# Building a Nanobody Interface on Ribosomal Protein bS6

## The target and its site

The target is the small ribosomal subunit protein bS6 from a bacterium of the Chloroflexota, and the sequence used may be one domain of it. The binder is a nanobody, a single antibody domain that meets its target mainly through three loops, CDR1, CDR2 and CDR3. All residues are numbered sequentially along the chains shown, not by an antibody numbering scheme.

Every structure and every binding effect described here is a computed prediction; nothing has been measured in a laboratory.

Target sequence: MKQYELVIVISPEVDQENSDKIINNLSTLVNSNEGTIEDWDRWGMRKLAYPINKFREGNYASSLINIDPAKVTTIEGNIRSNEDILRHLLTTKD

Starting binder sequence: DVQLVESGGGLVQPGGSLRLSCAASESIFRNRAMAWYRQGPGEQRELVAVISTLGVTDYADSVKGRFTISRDNAKNMVYLLMSNLRPEDTAVYYCNRPNYTPWGQGTQVTVSS

Folding the sequences together gives this model.
Amino acid sequence: MKQYELVIVISPEVDQENSDKIINNLSTLVNSNEGTIEDWDRWGMRKLAYPINKFREGNYASSLINIDPAKVTTIEGNIRSNEDILRHLLTTKD
Amino acid sequence: DVQLVESGGGLVQPGGSLRLSCAASESIFRNRAMAWYRQGPGEQRELVAVISTLGVTDYADSVKGRFTISRDNAKNMVYLLMSNLRPEDTAVYYCNRPNYTPWGQGTQVTVSS
């Protein structure tokens, strides 16, 4: 088990209801891979340093995850397959 | 109980510096992103800076390069170092975690010659 922080940027075209579904699905995915995830922090709409898919802003959210490093590829694969997630950053202090 | 206490505000000349402090209860602070907001006269409260649990930061464009957010997880403290202050930075500054309802009293920052 290792602690990570996941930061995601959700497309500005996604409404609140669908952004909630994205976040809940990620939480479920972490739990189903025997990890734990804290409540999400929603930072709000933020300008991007560089455009992504021509978007110049996105909705940032972050959470703290504890999960086996062997399962991280599964989490990141799911994130990458979701077109509504413009960017993610998974970091650790190690 | 007391959840968020902001301090460090004051009157300062343009170009000056201030360091704001925020004491947060562990229940608000632990394993959560923390942020500074400000509200000018007749304005809505706006996000100024945010810092994630592990130290990822972002800033409003209006303060980039002048303000620095930091945190001390052992003390449940959040800080905002404000440099090169301008009159438009005049506001009440609040700390909180994003999307949390109870607010502190805030700390007044006034920048005027």

The site on the target is mixed in character. Strand residues Glu5, Asp41, Arg42, Trp43, Arg46, Lys47 and Leu64 supply charge, an aromatic surface and a greasy patch, while Glu38, Thr92 and Lys93 lie in loops.

In the starting model, CDR1 of the binder sits over target Asp41: binder Arg32 forms a salt bridge with it, and the backbone of Ala33 hydrogen-bonds to it. In CDR2, Val50, Ser52 and Val56 lie against target Trp43, and Ser52 also hydrogen-bonds to Glu5. Thr53 and Leu54 reach Glu5 through their backbones and rest on Leu64. Asp58 and Asp61 form salt bridges with target Arg46 and Lys47. In CDR3, the side chain of Asn99 hydrogen-bonds to the backbone of Arg42. This is the best design so far as the work begins.

## CDR1 and CDR2 over Asp41, Trp43 and Glu5

The first mutant combines R32D in CDR1 with S52D in CDR2. Compared with the best design so far, it is predicted to reduce affinity for the target by a large margin. Arg32 had paired with target Asp41, and Ser52 had hydrogen-bonded to Glu5 while touching Trp43. The model gives no trustworthy placement for either aspartate. A likely reason is charge: both changes put a negative side chain where the binder had faced a negative target residue. The two are not tested separately, so neither can be singled out. The starting design is kept.

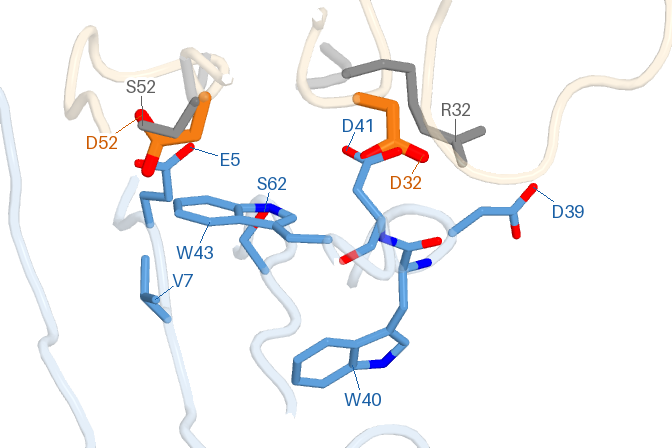
Binder changes R32D and S52D, with old side chains in gray, new ones in orange and target residues, including Glu5, Asp41 and Trp43, in blue. The close-ups each come from a single predicted structure, whose polar contacts are dashed; the text goes by what most predictions agree on, which may be fewer bonds.

The next mutant carries R32W and T53Y. Against the target, it is predicted to perform worse than the best design so far. Arg32 again gives up its salt bridge with Asp41, this time to a large, neutral aromatic. Thr53, in CDR2, had used its backbone to hydrogen-bond to Glu5 and had rested on Leu64; tyrosine is much bulkier. Neither new side chain is placed reliably, so its contacts cannot be read. Loss of the positive charge beside Asp41 may contribute, but the pair leaves the blame undivided. Neither change is carried forward.

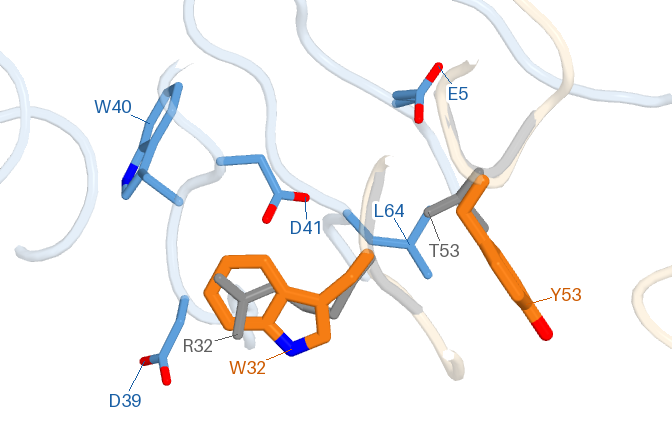
Binder changes R32W and T53Y, near target residues Asp41, Glu5 and Leu64.

R32Y is then paired with V50T. From what the model says, this mutant likely diminishes binding, and strongly. Tyrosine is polar at its tip but carries no positive charge to match Asp41. Val50, in CDR2, had laid a greasy side chain against target Trp43, and threonine is similar in size but more polar. Both differences could plausibly hurt, though the model is unsure where either new residue sits and cannot say which matters more. The starting design remains the best design so far.

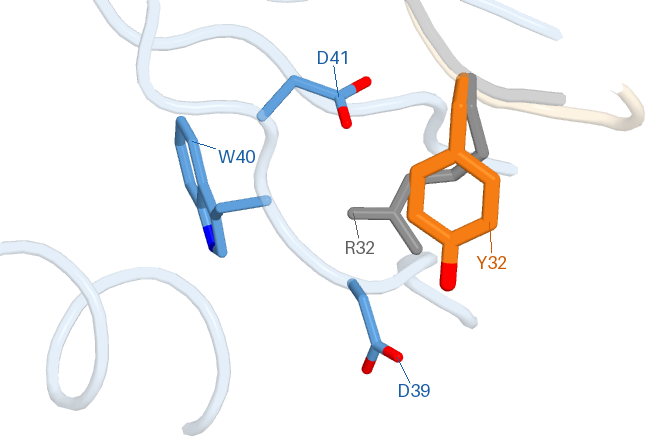
Binder change R32Y, near target residues Asp39, Trp40 and Asp41.

## Around Arg46, Asp41 and Trp43

Y59I changes a residue at the end of CDR2. In this model, it appears to leave the binder about as good at binding the target as before. Tyr59 had made a hydrogen bond to target Arg46 through its backbone; isoleucine keeps only a marginal touch on that arginine. Meanwhile the neighboring binder residue Asp58 gains contact with Trp43. That gain may offset the loss, which would suit the unchanged prediction. The change brings no advance, so Tyr59 stays.

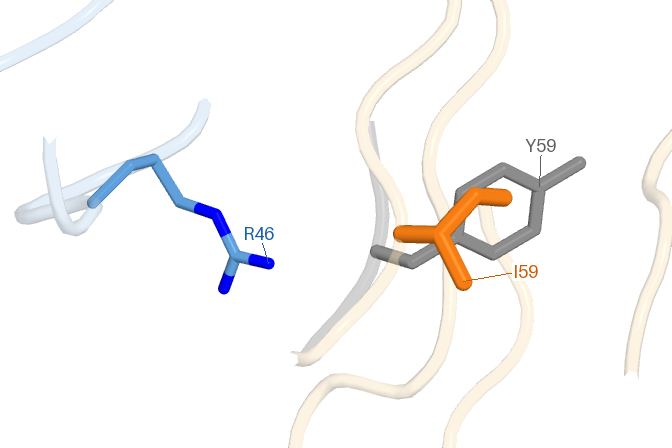
Binder change Y59I, near target Arg46.

A33G removes a single methyl group from CDR1. Compared with the best design so far, it is predicted to reduce affinity for the target greatly. Ala33 had rested on Asp41 and hydrogen-bonded to it through its backbone. With glycine, the model no longer commits to a position for the residue, so the fate of that hydrogen bond is unknown. The missing methyl takes away a little contact surface, but that alone hardly accounts for so large a drop, and the contacts do not explain the rest. Alanine is retained.

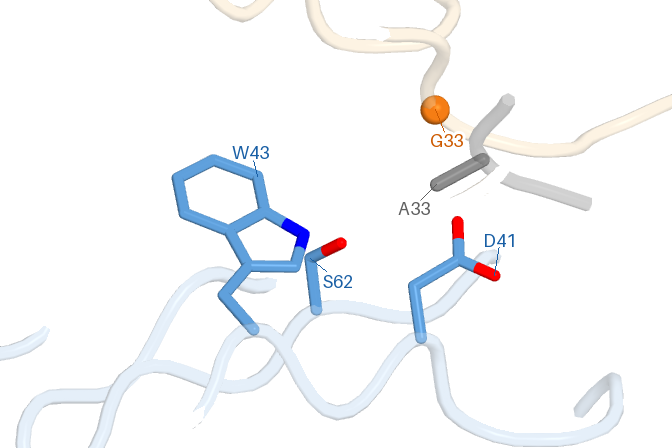
Binder change A33G, near target residues Asp41, Trp43 and Ser62.

The next mutant joins R32N in CDR1 to P98I in CDR3. Against the target, it is predicted to perform much worse than the best design so far. Asparagine is polar but shorter than arginine and uncharged, so it cannot form the salt bridge with Asp41. Pro98 had made only a glancing contact with target Arg42, which gives it less to lose. That points toward position 32 as the larger problem, but this mutant alone cannot prove it, and neither replacement has a dependable placement. Both changes are dropped.

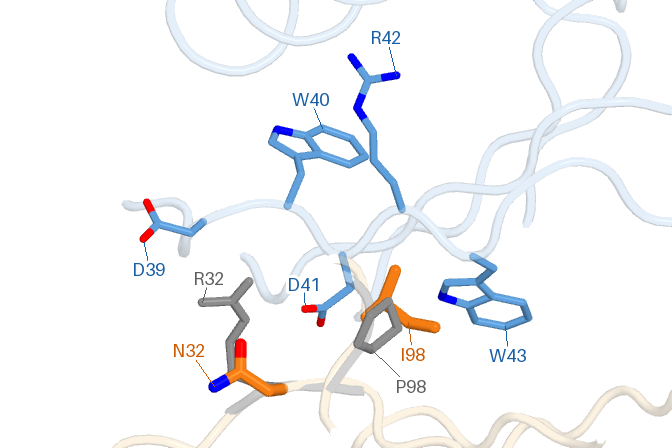
Binder changes R32N and P98I, near target residues Asp41, Arg42 and Trp43.

R32K keeps the positive charge at position 32 and changes the group that carries it. From what the model says, it likely diminishes binding. Arg32 had both touched Asp41 and formed a salt bridge with it. Lysine could in principle do the same, yet the model does not place it with confidence. Charge alone therefore seems not to be enough here; arginine's larger charged group may suit the spot better. Arg32 stays in the best design so far.

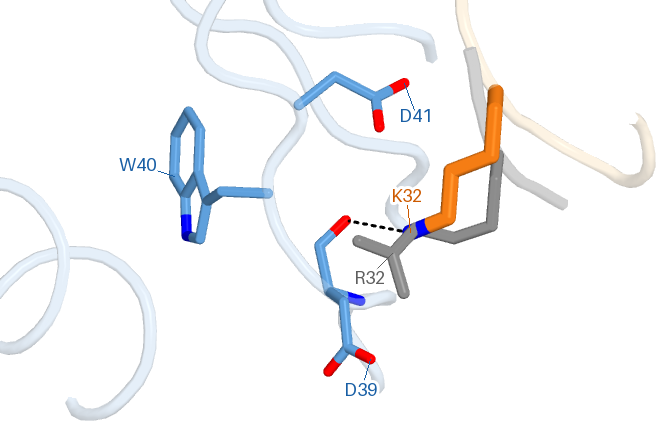
Binder change R32K, near target residues Asp39, Trp40 and Asp41.

V50P returns to the CDR2 residue that rests on Trp43. In this model, it appears to leave the binder worse at binding the target. Valine and proline are both nonpolar, so a loss of greasy character is not the obvious cause. Proline has a different, more rigid shape, and this may disturb the fit against the tryptophan, but the new residue's position is too uncertain to check. Val50 is kept.

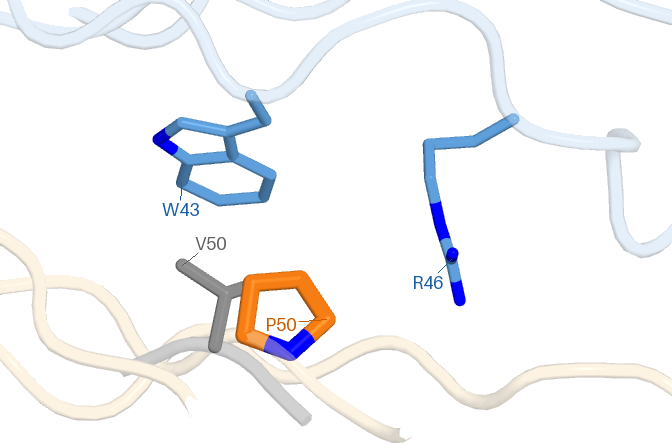
Binder change V50P, near target residues Trp43 and Arg46.

## The tip of CDR2, near Glu5 and Leu64

T53A trims a CDR2 side chain. Compared with the best design so far, it is predicted to enhance affinity for the target. The old and new contacts are the same in kind: the backbone of residue 53 still hydrogen-bonds to Glu5, and the side chain still rests on Leu64. The contacts therefore do not explain the gain. One possibility is that alanine, lacking threonine's polar hydroxyl, is more at ease beside greasy Leu64. T53A is carried forward, and the mutant becomes the best design so far.

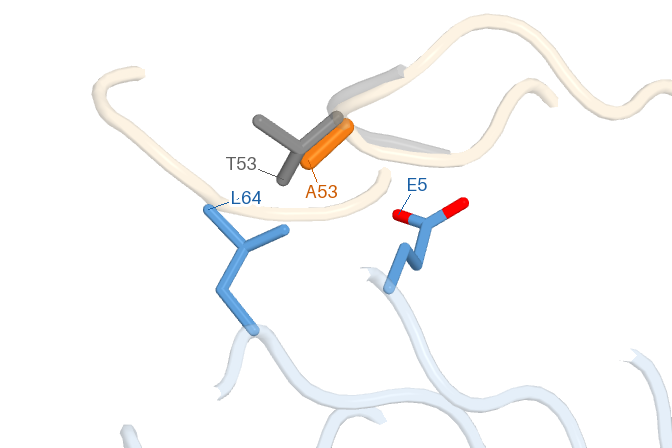
Binder change T53A, near target residues Glu5 and Leu64.

L54F and D58E are now added together. Against the target, this mutant is predicted to perform better than the best design so far. Leu54 had touched Glu5, Leu64, Thr92 and Lys93; Phe54 keeps these, adds Gln3, Tyr4 and Thr91, and retains the backbone hydrogen bond to Glu5. At position 58, the salt bridge with Arg46 gives way to contact with Trp43 and Tyr60, including a hydrogen bond to Tyr60. The broader reach of the larger aromatic ring is a plausible source of the gain, but the share owed to D58E is unknown. Both changes are carried forward.

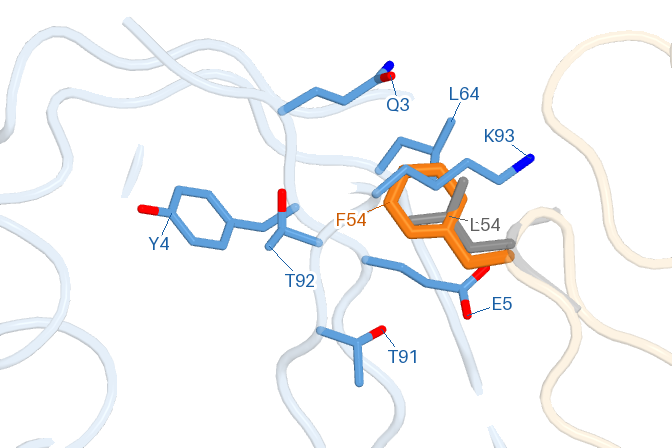
Binder change L54F, near target residues Gln3, Tyr4, Glu5, Leu64, Thr91, Thr92 and Lys93.

## From CDR3 back across CDR2 and CDR1

Y59E in CDR2 comes with N99Y in CDR3. From what the model says, this mutant likely diminishes binding. Glu59 keeps the backbone hydrogen bond to Arg46, so little is seen to change there. At position 99, asparagine's side chain had hydrogen-bonded to the backbone of Arg42, and tyrosine instead lies against that residue. Swapping a polar bond for bulkier contact may be a poor trade, though the effect of Y59E is not separated out. Neither change is kept.

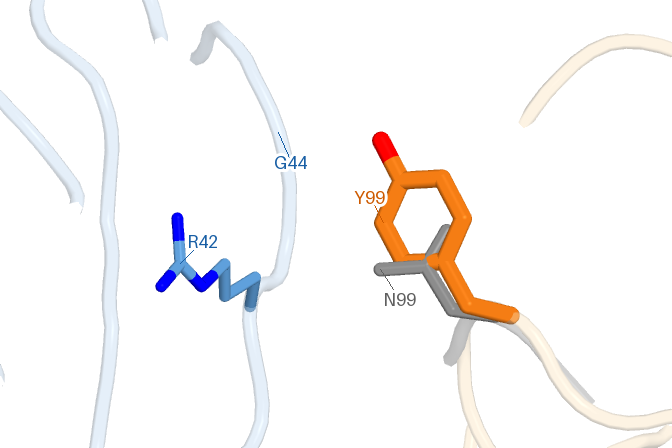
Binder change N99Y, near target residues Arg42 and Gly44.

S52Y puts a large aromatic in the middle of CDR2. In this model, it appears to leave the binder far worse at binding the target. Serine had hydrogen-bonded to Glu5 and touched Trp43. Tyrosine touches Glu5, Val7, Trp43 and Ser62 and hydrogen-bonds to Arg46, so the residue itself gains contact. But the whole binder shifts: Ala33 loses its backbone hydrogen bond to Asp41, and Arg32 no longer rests on that residue. Tyrosine is probably too big for this position without displacing CDR1. Ser52 is kept.

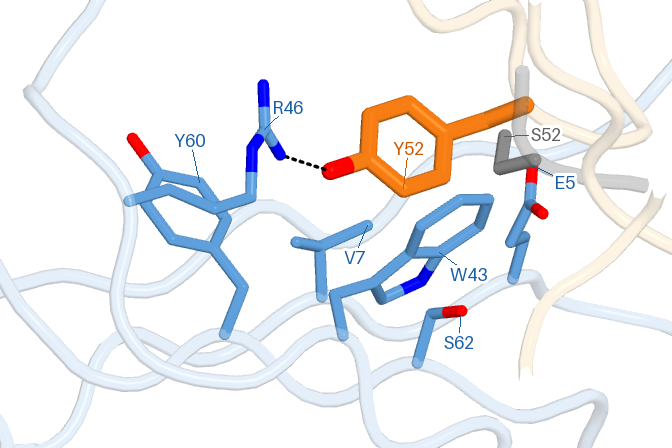
Binder change S52Y, near target residues Glu5, Val7, Trp43, Arg46, Tyr60 and Ser62.

F54I tests the recently introduced phenylalanine by itself. Compared with the best design so far, it is predicted to reduce affinity for the target by a large margin. Isoleucine keeps the backbone hydrogen bond to Glu5 and still touches Glu5, Thr91 and Lys93, but loses Gln3, Tyr4, Leu64 and Thr92. Elsewhere, hydrogen bonds from Asn31 to Glu38 and from Glu58 to Tyr60 disappear. The smaller, nonaromatic side chain probably cannot cover the same surface. Phe54 stays.

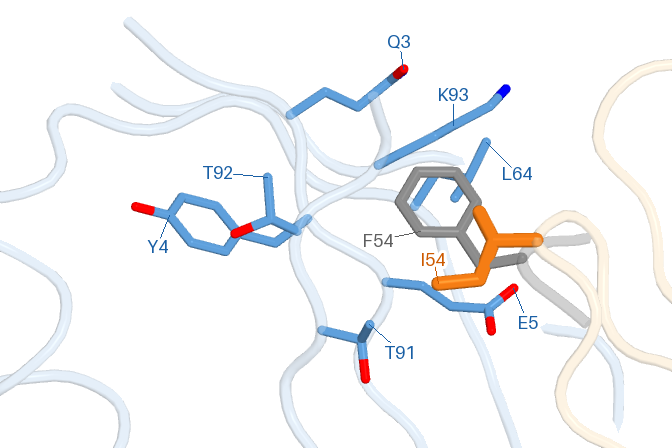
Binder change F54I, near target residues Gln3, Tyr4, Glu5, Leu64, Thr91, Thr92 and Lys93.

R32N appears again, now without a partner and on the improved background. Against the target, this mutant is predicted to perform much worse than the best design so far. The salt bridge between Arg32 and Asp41 is again the interaction at stake, and asparagine has no charge with which to rebuild it. Its placement remains doubtful. Because the change stands alone, it shows that losing Arg32 is enough for a large predicted loss, whatever P98I did in the earlier pair. Arg32 is retained.

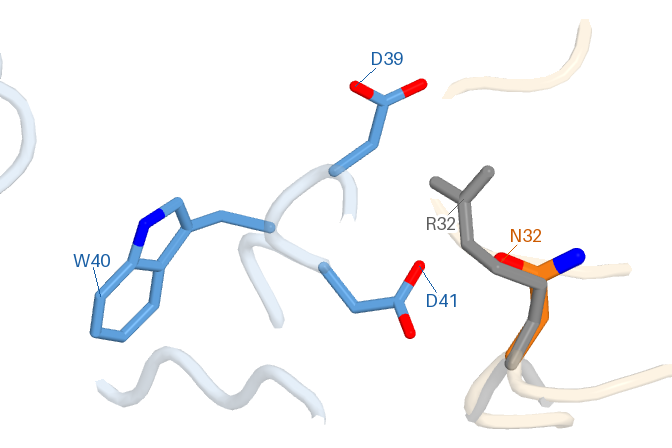
Binder change R32N, near target residues Asp39, Trp40 and Asp41.

## Trp43 and its neighbors

V56L enlarges a greasy CDR2 side chain. From what the model says, it likely enhances binding. Val56 had rested on target Val7 and Trp43, and Leu56 rests on the same pair. A hydrogen bond from binder Asn31 to Glu38 is lost, yet the prediction still improves. The contacts offer no clear cause, though leucine's slightly larger nonpolar surface may suit these two residues. V56L is carried forward, giving a new best design so far.

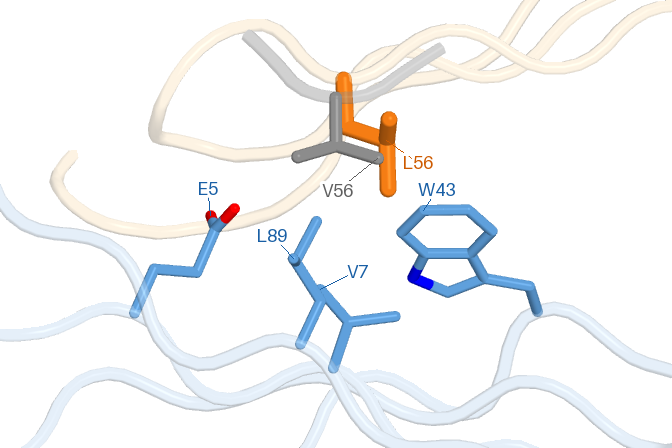
Binder change V56L, near target residues Glu5, Val7, Trp43 and Leu89.

R97F changes a CDR3 residue at the edge of the interface. In this model, it appears to leave the binder worse at binding the target. Arg97 had only brushed Asp41, and Phe97 makes no lasting contact with the target. Asn99 gains contact with Arg42, while Ala33 loses its contact with Trp43. Removing a positive charge near Asp41 may explain part of the loss, even without a salt bridge there. Arg97 stays.

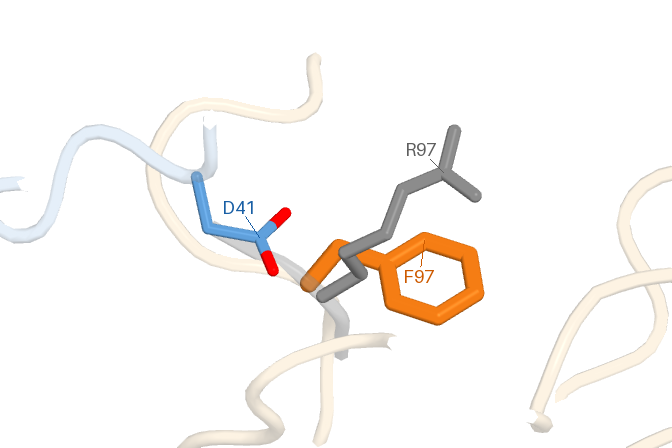
Binder change R97F, near target Asp41.

A53V and F54L alter adjacent residues at the CDR2 tip. Compared with the best design so far, this mutant is predicted to reduce affinity for the target greatly. Val53 preserves both the backbone hydrogen bond to Glu5 and the contact with Leu64. Leu54 also keeps its backbone bond to Glu5, but no longer touches Gln3, Tyr4 or Leu64. The lost aromatic surface is a reasonable suspect, though A53V may add to the harm. Neither change is adopted.

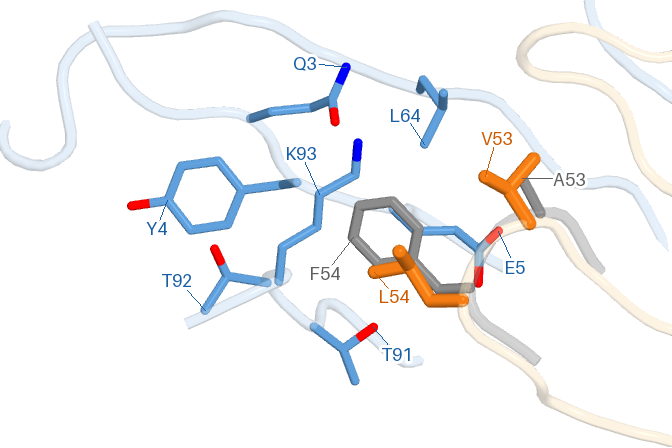
Binder changes A53V and F54L, near target residues Gln3, Tyr4, Glu5, Leu64, Thr91, Thr92 and Lys93.

## The finished design

The overall best design is the V56L mutant, which carries T53A, L54F, D58E and V56L together. It is predicted to bind far better than the starting design, and its modeled interface is a confident one. Whether it binds in reality is unknown.

Final binder sequence: DVQLVESGGGLVQPGGSLRLSCAASESIFRNRAMAWYRQGPGEQRELVAVISAFGLTEYADSVKGRFTISRDNAKNMVYLLMSNLRPEDTAVYYCNRPNYTPWGQGTQVTVSS

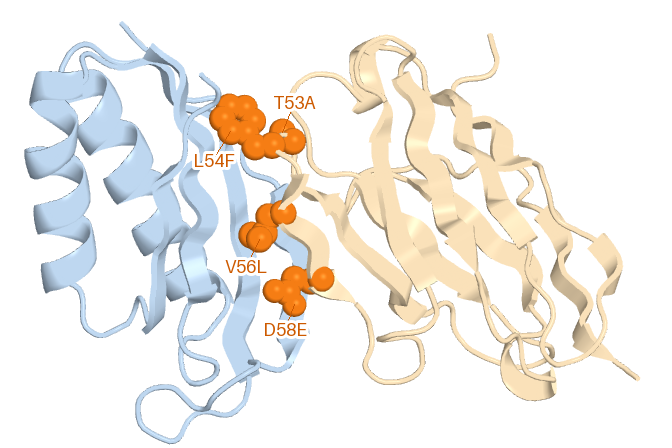
The whole final complex, with the target in pale blue, the binder in pale orange and the side chains that differ from the start, at positions 53, 54, 56 and 58, as orange spheres.

## What this target wants from a binder

The predictions favor arginine at position 32, facing target Asp41. Every replacement tried there ranks lower, including lysine and asparagine on their own, so positive charge appears to help but not to suffice. Alanine is favored at 33, where even glycine costs a great deal.

Against Trp43, the predictions favor compact, greasy side chains: valine at 50 and leucine at 56. Position 52 favors small, polar serine, which can reach Glu5; tyrosine there shifts the binder, and aspartate fares badly alongside R32D.

At the CDR2 tip, a large aromatic is favored at 54, where phenylalanine spreads over Gln3, Tyr4, Leu64 and the Thr91 to Lys93 stretch. Small alanine is favored at 53; the bulkier residues tried there came only with other changes. Glutamate at 58 belongs to the best design, but its own contribution is untested.

Position 59 looks tolerant of isoleucine. In CDR3, arginine at 97 is favored over phenylalanine, and asparagine at 99 is worth keeping, though its replacement was tried only in a pair. Above all, the predictions advise against giving up positive charge near Asp41, shrinking the aromatic at 54 or crowding position 52.